# Substitutions in a minibinder against Prp3

The target is the U4/U6 small nuclear ribonucleoprotein Prp3.

Target sequence: MALSKRELDELKPWIEKTVKRVLGFSEPTVVTAALNCVGKGMDKKKAADHLKPFLDDSTLRFVDKLFEAVEEGRSSRHSKSSSDRSRKRELKEFQEALTPG

Starting binder sequence: QSEREFRREVVKAVKRQINIVEYHAEIEPSPGKKAILKEVVEAGKIQLEKAKTANTREANQVLLDMANINKEKAKLDQYIEGWAMYFRRNIQ

Predicted complex (target, then binder):
Amino acid sequence: MALSKRELDELKPWIEKTVKRVLGFSEPTVVTAALNCVGKGMDKKKAADHLKPFLDDSTLRFVDKLFEAVEEGRSSRHSKSSSDRSRKRELKEFQEALTPG
Amino acid sequence: QSEREFRREVVKAVKRQINIVEYHAEIEPSPGKKAILKEVVEAGKIQLEKAKTANTREANQVLLDMANINKEKAKLDQYIEGWAMYFRRNIQ
Repeated sequence: MALSKRELDELKPWIEKTVKRVLGFSEPTVVTAALNCVGKGMDKKKAADHLKPFLDDSTLRFVDKLFEAVEEGRSSRHSKSSSDRSRKRELKEFQEALTPG
Repeated sequence: QSEREFRREVVKAVKRQINIVEYHAEIEPSPGKKAILKEVVEAGKIQLEKAKTANTREANQVLLDMANINKEKAKLDQYIEGWAMYFRRNIQ
């Protein structure tokens, strides 16, 4: 359940961009907190409770997409190499839907 | 934007900084930097109480005061710098 260093490194740029969209600037402590949630193997509910004070209204969507990305990454490694263009499009679309206002 | 909605947004913004900086202070190994972070948190708590009952003018003053406090603290710890802009961005 805990993410590997490789998986964390792949997710970090998406987390950084998403945090910047929510807060309007790059906040490294929130990025670290999100990485720690998945790196320590928190379930979705615990991660949401942990991140709620930082991400407020964006928390549930962020956590849902984060855990979807985790599951999709693990599925891709079990199957042969798969095109990840549609996965990147979904993540990009979610990031664009998050707006500071 | 109504006065109540603006007040709510300012309260949320101040709470957000308190929550994030408290977490950062917990993991900060430098005693000097930890003390600066705790000062930011305590200033935020004072301003949070003012924000809870603020009219529009008072809520703008909270945002301005938070921006100025964070700008001064950023001189001592660069980590704080983004927070000054964060508060200034919300001034009406």

None of these binders has been made or tested, so every structure and binding effect is a computed prediction.

## Design 1: phenylalanine in place of Gln17, glutamate in place of Leu76

Does this variant of the starting binder lose affinity for the target?

Prediction: No, it gains affinity. Binder positions 17, in helix 1, and 76, in a loop, make no steady target contact before or after. Elsewhere, binder Tyr23 gains packing against target His50, while Ile20 loses it against target Glu27. Any effect is presumably indirect. Both substitutions enter the template, the best design so far, on which the next is built.

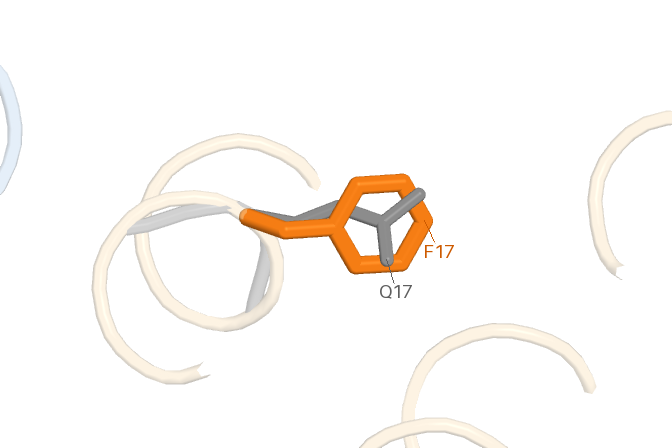
Phenylalanine in place of Gln17, with the old side chain gray and the new one orange; target residues, blue in close-ups, are too distant to appear. The close-ups each come from a single predicted structure, whose polar contacts are dashed; some don't hold up in repeat predictions, and the text doesn't count them.

## Design 2: isoleucine in place of Tyr23, serine in place of Gly82

Do these substitutions reduce the binder's affinity?

Prediction: Yes, affinity seems to fall sharply. From helix 1, Tyr23 packs against target Thr29, Ala33, His50 and Phe54 and hydrogen-bonds to Asn36. Isoleucine, shorter and without a hydroxyl, reaches only Thr29 and Phe54. In helix 4, Ser82 rests against target Phe25, which glycine only grazes. Losing the tyrosine is the likelier cause, and the template is unchanged.

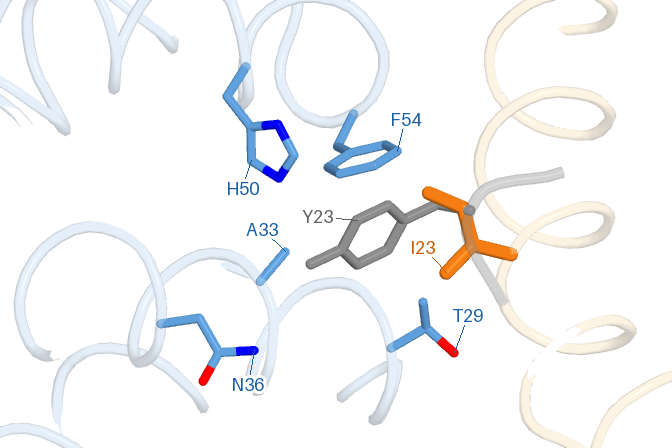
Isoleucine in place of Tyr23, with target Thr29, Ala33, Asn36, His50 and Phe54.

## Design 3: valine in place of Arg16, asparagine in place of His24

Is there any binding benefit from this pair?

Prediction: None. It is a major liability. Both positions lie in helix 1. Arg16 lies against target Leu23 and hydrogen-bonds to the backbone of Phe54 and Leu55, whereas the short, nonpolar valine only packs against Phe54. Asn24 trades histidine's packing on target Thr29 for a hydrogen bond. Binder Tyr23 also loses target Ala33 and Asn36, suggesting that the disturbance spreads along the helix.

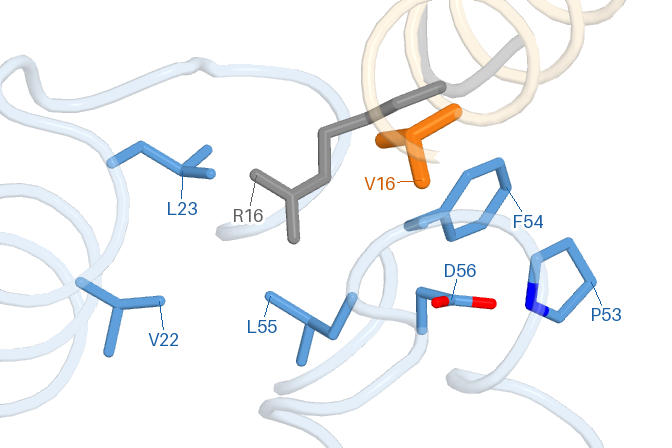
Valine in place of Arg16, with target Leu23, Phe54, Leu55 and Asp56.

## Design 4: tyrosine in place of Asn19, lysine in place of Gly32

Does this variant lose affinity for the target?

Prediction: Yes, a great deal is lost. In helix 1, tyrosine keeps Asn19's packing against target Pro53 and Phe54 but loses its hydrogen bond to the Pro53 backbone. Binder position 32, in helix 2, has no steady target contact either way, though replacing glycine could strain the fold. Either substitution may be responsible, and a new salt bridge from binder Lys12 to target Asp56 does not compensate.

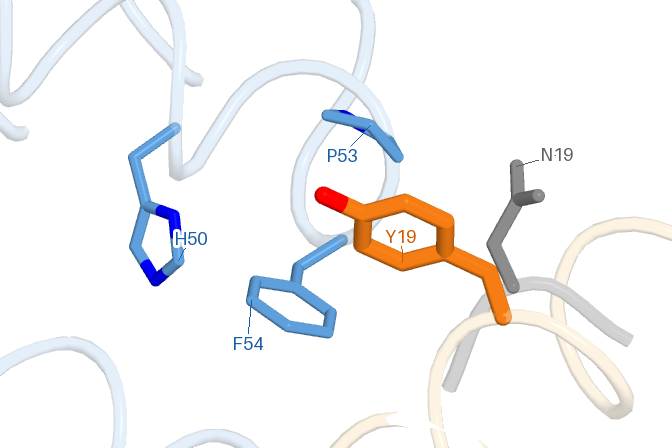
Tyrosine in place of Asn19, with target His50, Pro53 and Phe54.

## Design 5: asparagine in place of His24, glutamine in place of Arg89

Do these substitutions reduce the binder's affinity?

Prediction: Yes, affinity seems to drop steeply. Asn24 keeps the packing against target Thr29 and adds a hydrogen bond. In helix 4, the shorter Gln89 loses arginine's hydrogen bond to the backbone of target Leu23. Binder Tyr23 also parts from target Asn36 and His50. Both designs with Asn24 disturb this neighboring tyrosine, although neither isolates the cause.

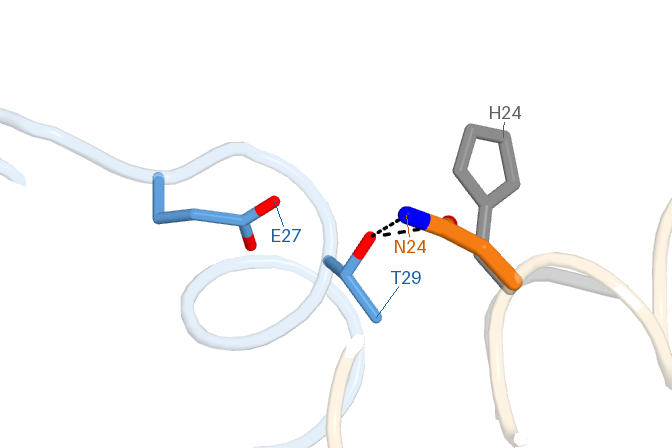
Asparagine in place of His24, with target Glu27 and Thr29.

## Design 6: valine in place of Arg16, serine in place of Ile20

Does binding benefit from these two substitutions?

Prediction: No, they are a severe liability. The complex cannot be modelled with confidence, so the new contacts are unknown. In the template, Ile20 sits one helical turn from Arg16, against target Thr29, Val30 and Phe54. Small, polar serine suits that largely nonpolar patch poorly, and shortening both side chains plausibly removes too much of helix 1's grip.

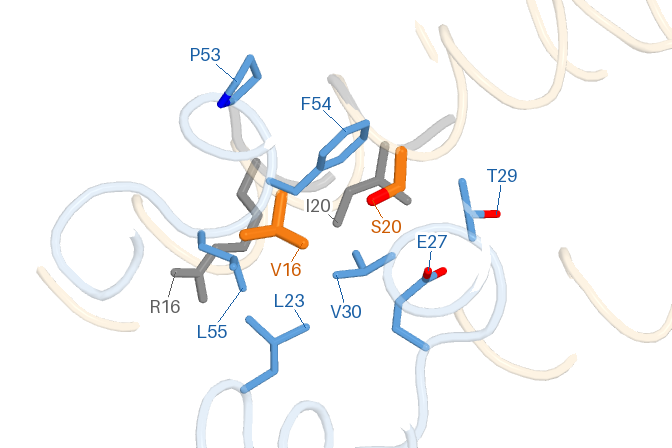
Valine in place of Arg16 and serine in place of Ile20, with target Leu23, Thr29, Val30, Phe54 and Leu55.

## Design 7: lysine in place of Tyr23, isoleucine in place of Arg89

Does this variant lose affinity for the target?

Prediction: Yes, the loss is large. Lys23 retains target Thr29 and Phe54 but gives up Ala33, His50 and the hydrogen bond to Asn36, just as isoleucine does in design 2. A flexible chain apparently cannot cover the same surface as the flat ring. Ile89 also loses the bond to the target Leu23 backbone, so the cost may be shared.

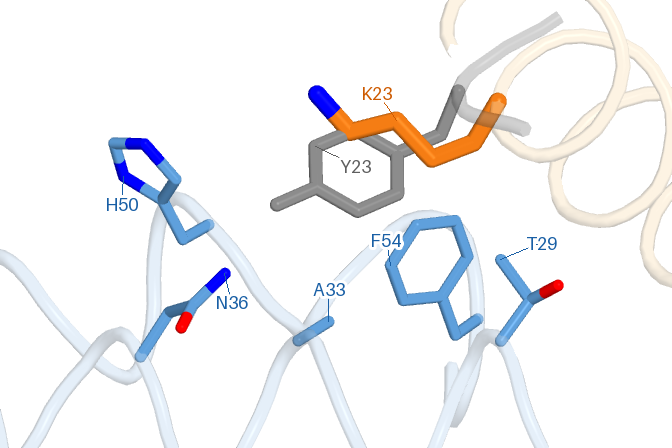
Lysine in place of Tyr23, with target Thr29, Ala33, Asn36, His50 and Phe54.

## Design 8: methionine in place of Arg16, asparagine in place of Ile20

Does this pair reduce the binder's affinity?

Prediction: Yes, affinity seems much lower. Met16 packs against target Phe54 and Leu55 but lacks arginine's charge and hydrogen-bond donors. Asn20 still touches target Phe54 and bonds to its backbone, yet loses Thr29 and Val30. Binder Asn19, Tyr23 and His24 also shed packing. The new hydrogen bond seems a poor exchange for the lost nonpolar fit.

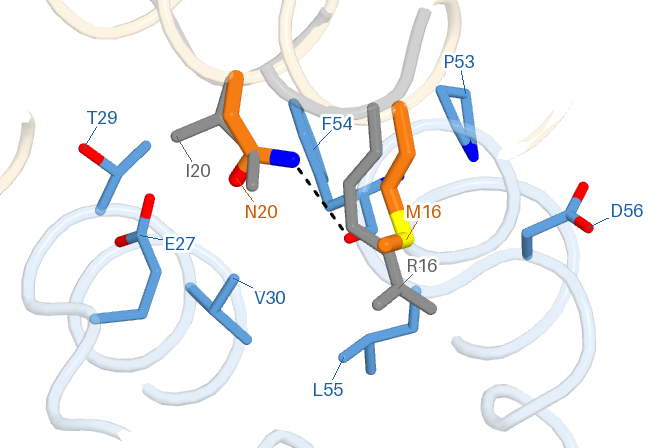
Methionine in place of Arg16 and asparagine in place of Ile20, with target Thr29, Val30, Phe54 and Leu55.

## Design 9: glutamate in place of Lys12, arginine in place of Gly82

Is there any binding benefit here?

Prediction: None. The pair is a liability. Lys12, in helix 1, forms a salt bridge with target Asp57. Glutamate removes it and brings a negative charge close to target Asp56. Arg82 packs against target Phe25 and hydrogen-bonds to the Ser26 backbone, but repulsion from the acidic loop probably outweighs these additions.

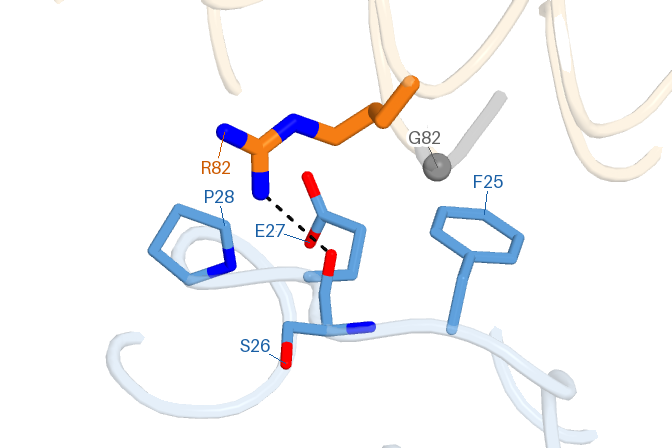
Arginine in place of Gly82, with target Phe25, Ser26, Glu27 and Pro28.

## Design 10: lysine in place of His24, aspartate in place of Ser30

Does this variant lose affinity for the target?

Prediction: No, affinity is roughly preserved. Lys24 packs against target Thr29 as histidine does, suggesting that this contact needs no ring. Binder position 30, in a loop, makes no steady target contact with either side chain. Without a gain, neither substitution is carried forward.

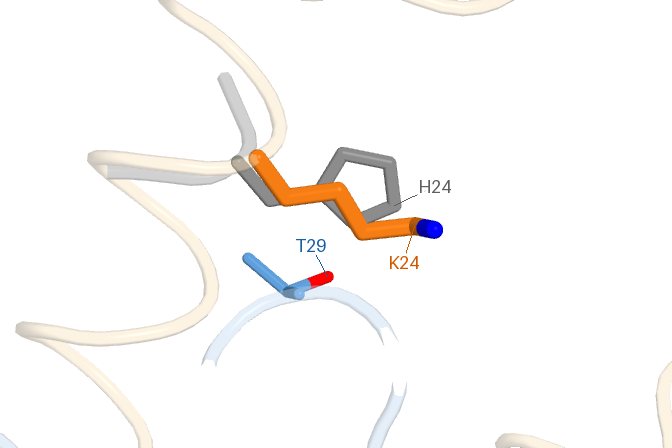
Lysine in place of His24, with target Thr29.

## Design 11: lysine in place of Arg16, alanine in place of Arg89

Do these substitutions reduce the binder's affinity?

Prediction: No, affinity seems steady. Lys16 packs against target Phe54 but loses Leu23 and both backbone hydrogen bonds, and Ala89 loses the bond to the target Leu23 backbone. These bonds therefore look dispensable. Unlike valine or methionine, lysine keeps a positive charge near the target's acidic loop, which may be what position 16 needs. The template stays the same.

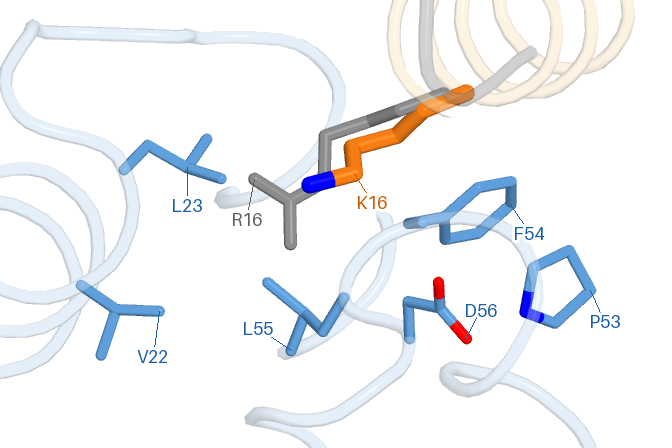
Lysine in place of Arg16, with target Leu23, Phe54, Leu55 and Asp56.

## Design 12: phenylalanine in place of His24, isoleucine in place of Arg89

Does this pair bring any binding benefit?

Prediction: None. It is a serious liability. No reliable arrangement of the complex emerges, so contacts cannot explain the result. His24's packing on target Thr29 and Arg89's bond to the target Leu23 backbone come from polar side chains, and both replacements are nonpolar. Phenylalanine may fit poorly beside Thr29, but Ile89 also appears in design 7 and may contribute.

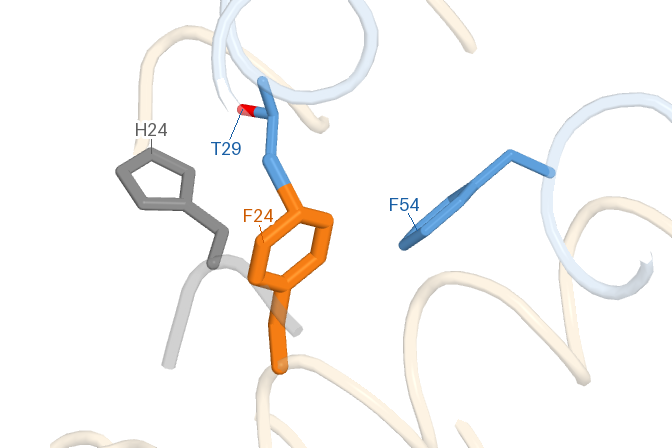
Phenylalanine in place of His24, with target Thr29 and Phe54.

## Design 13: serine in place of His24, leucine in place of Ile27

Does this variant lose affinity for the target?

Prediction: No, affinity is about the same. Even the small Ser24 keeps the packing against target Thr29. Further along helix 1, Leu27 only brushes target Thr32, as the similarly sized isoleucine does. Both positions appear to have some latitude, and neither substitution is adopted.

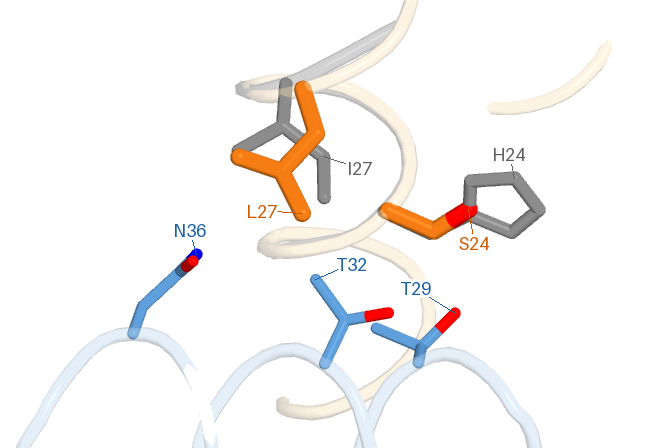
Serine in place of His24 and leucine in place of Ile27, with target Thr29, Thr32 and Asn36.

## Design 14: aspartate in place of Asn68, arginine in place of Asn90

Do these substitutions reduce the binder's affinity?

Prediction: No, affinity seems to increase. Binder positions 68, in helix 3, and 90, in helix 4, have no steady target contact before or after, so direct contacts do not explain the gain. The new charges might act on the fold or through longer-range electrostatics. Both join the template, in which binder His24 now hydrogen-bonds to target Thr29.

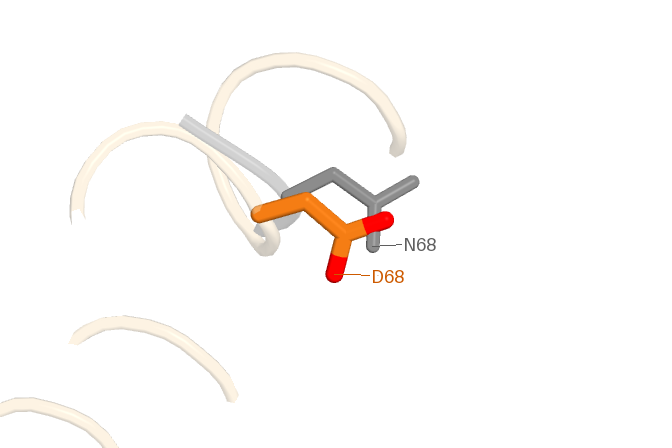
Aspartate in place of Asn68, with no target residue near enough to show.

## Design 15: valine in place of Ile20, arginine in place of Tyr23

Is there any binding benefit from this pair?

Prediction: None. It is a liability. Val20 keeps isoleucine's packing against target Thr29, Val30 and Phe54 and adds Glu27. Arg23, like the other replacements for tyrosine, loses target Ala33, Asn36 and His50, making it the likelier cause. Hydrogen bonds from binder His24 to target Thr29 and from binder Trp83 to target Glu27 also disappear.

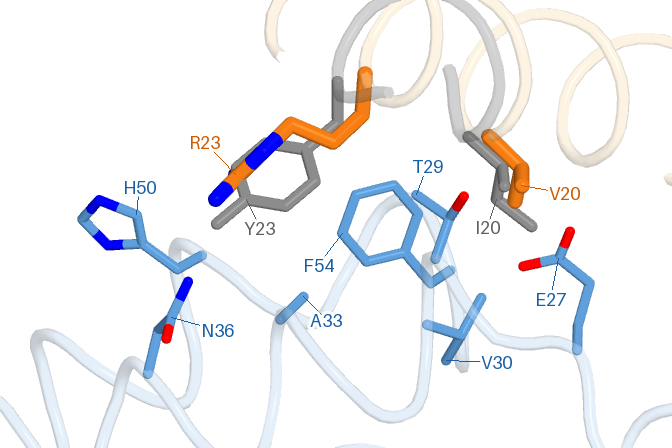
Valine in place of Ile20 and arginine in place of Tyr23, with target Thr29, Val30, Ala33, Asn36, His50 and Phe54.

## Design 16: methionine in place of Lys12, phenylalanine in place of Trp83

Does this variant lose affinity for the target?

Prediction: Yes, affinity is lost. Neutral Met12 gives up the salt bridge with target Asp57 and only skims Asp56. In helix 4, Phe83 still packs against target Phe25 and Glu27 but lacks the ring NH that lets tryptophan hydrogen-bond to Glu27. Each substitution removes a partner for an acidic target residue, so either could matter.

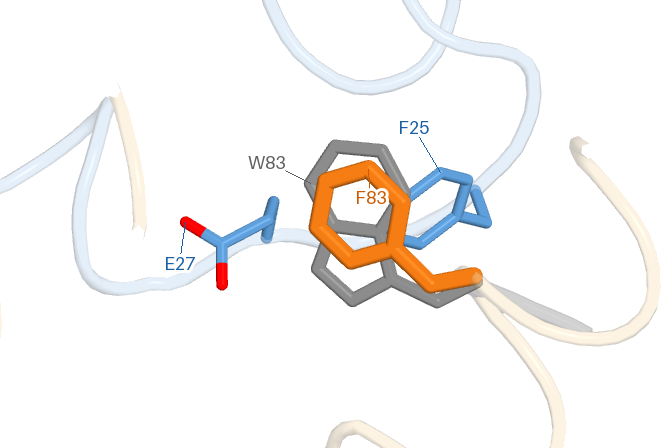
Phenylalanine in place of Trp83, with target Phe25 and Glu27.

## Design 17: isoleucine in place of Asn19, valine in place of Arg89

Do these substitutions reduce the binder's affinity?

Prediction: Yes, affinity seems to decrease. Ile19 keeps the packing against target Pro53 and Phe54 but cannot replace the amide's hydrogen bond to the Pro53 backbone. Val89 has no steady target contact. Since design 11 tolerates losing Arg89's bond to target Leu23, suspicion leans toward position 19, though valine's low helix propensity could also contribute.

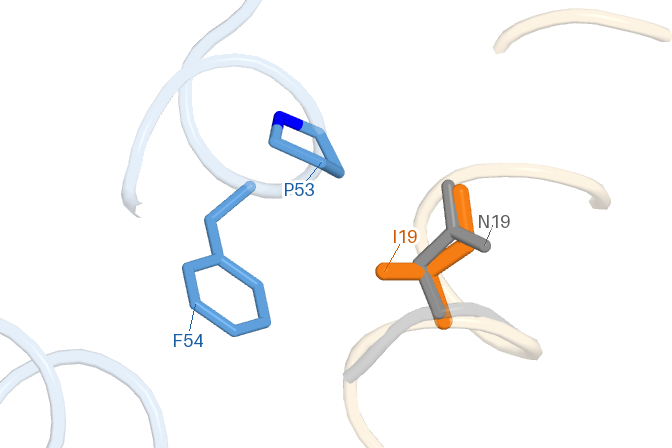
Isoleucine in place of Asn19, with target Pro53 and Phe54.

## Design 18: methionine in place of Asn19, leucine in place of Arg89

Does binding benefit from this pair?

Prediction: No, it is a liability. Met19 touches only target Pro53, losing both Phe54 and the backbone hydrogen bond, while Leu89 loses the bond to target Leu23. Tyrosine, isoleucine and methionine at position 19 all give up the Pro53 bond, suggesting that the small amide matters, although none is tried alone.

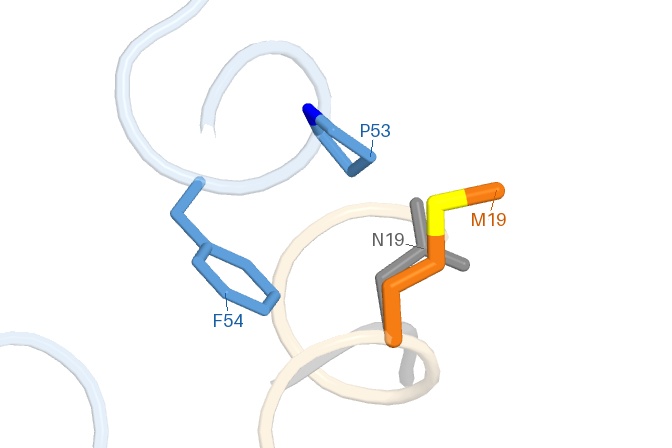
Methionine in place of Asn19, with target Pro53 and Phe54.

## The final design

Design 14 is the best overall, with a confidently modelled interface and better predicted binding than the starting binder. It carries Phe17, Asp68, Glu76 and Arg90, none of which steadily contacts the target.

Final binder sequence: QSEREFRREVVKAVKRFINIVEYHAEIEPSPGKKAILKEVVEAGKIQLEKAKTANTREANQVLLDMADINKEKAKEDQYIEGWAMYFRRRIQ

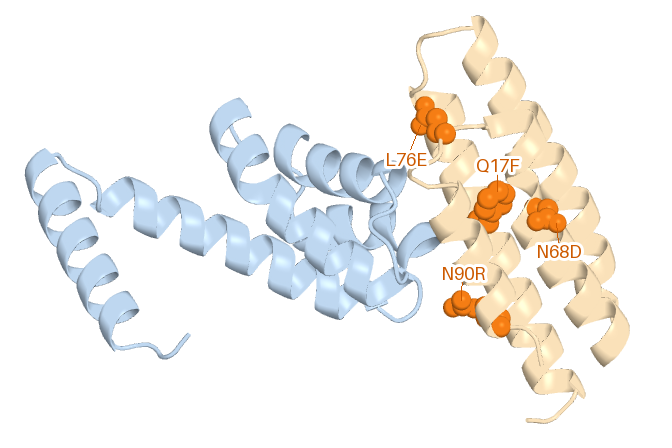
The final complex, with the target pale blue, the binder pale orange and side chains that differ from the start as orange spheres.

## What the predictions favor against Prp3

Because substitutions come in pairs, each preference is an inference. The predictions favor an interface carried mainly by binder helix 1, around target Thr29 and Phe54. Position 23 suits tyrosine, whose ring spans Thr29, Ala33, His50 and Phe54 while its hydroxyl reaches Asn36. Position 20 suits a branched nonpolar side chain against Val30 and Phe54, and position 19 suits asparagine, which bonds to the Pro53 backbone. Positive charges are favored near target Asp56 and Asp57, with lysine at binder position 12 and arginine or lysine at 16. In helix 4, Trp83 offers target Phe25 and Glu27 both packing and a hydrogen-bond donor.

Binder position 24 accepts histidine, lysine or serine, and 89 tolerates alanine. The predictions discourage replacing Tyr23 or Asn19, making position 20 polar, and removing or reversing the positive charges. Asparagine or phenylalanine at 24 and larger nonpolar residues at 89 also appear only in designs with weaker predicted binding. Both predicted gains leave the contacting side chains intact and come from positions that do not steadily touch the target.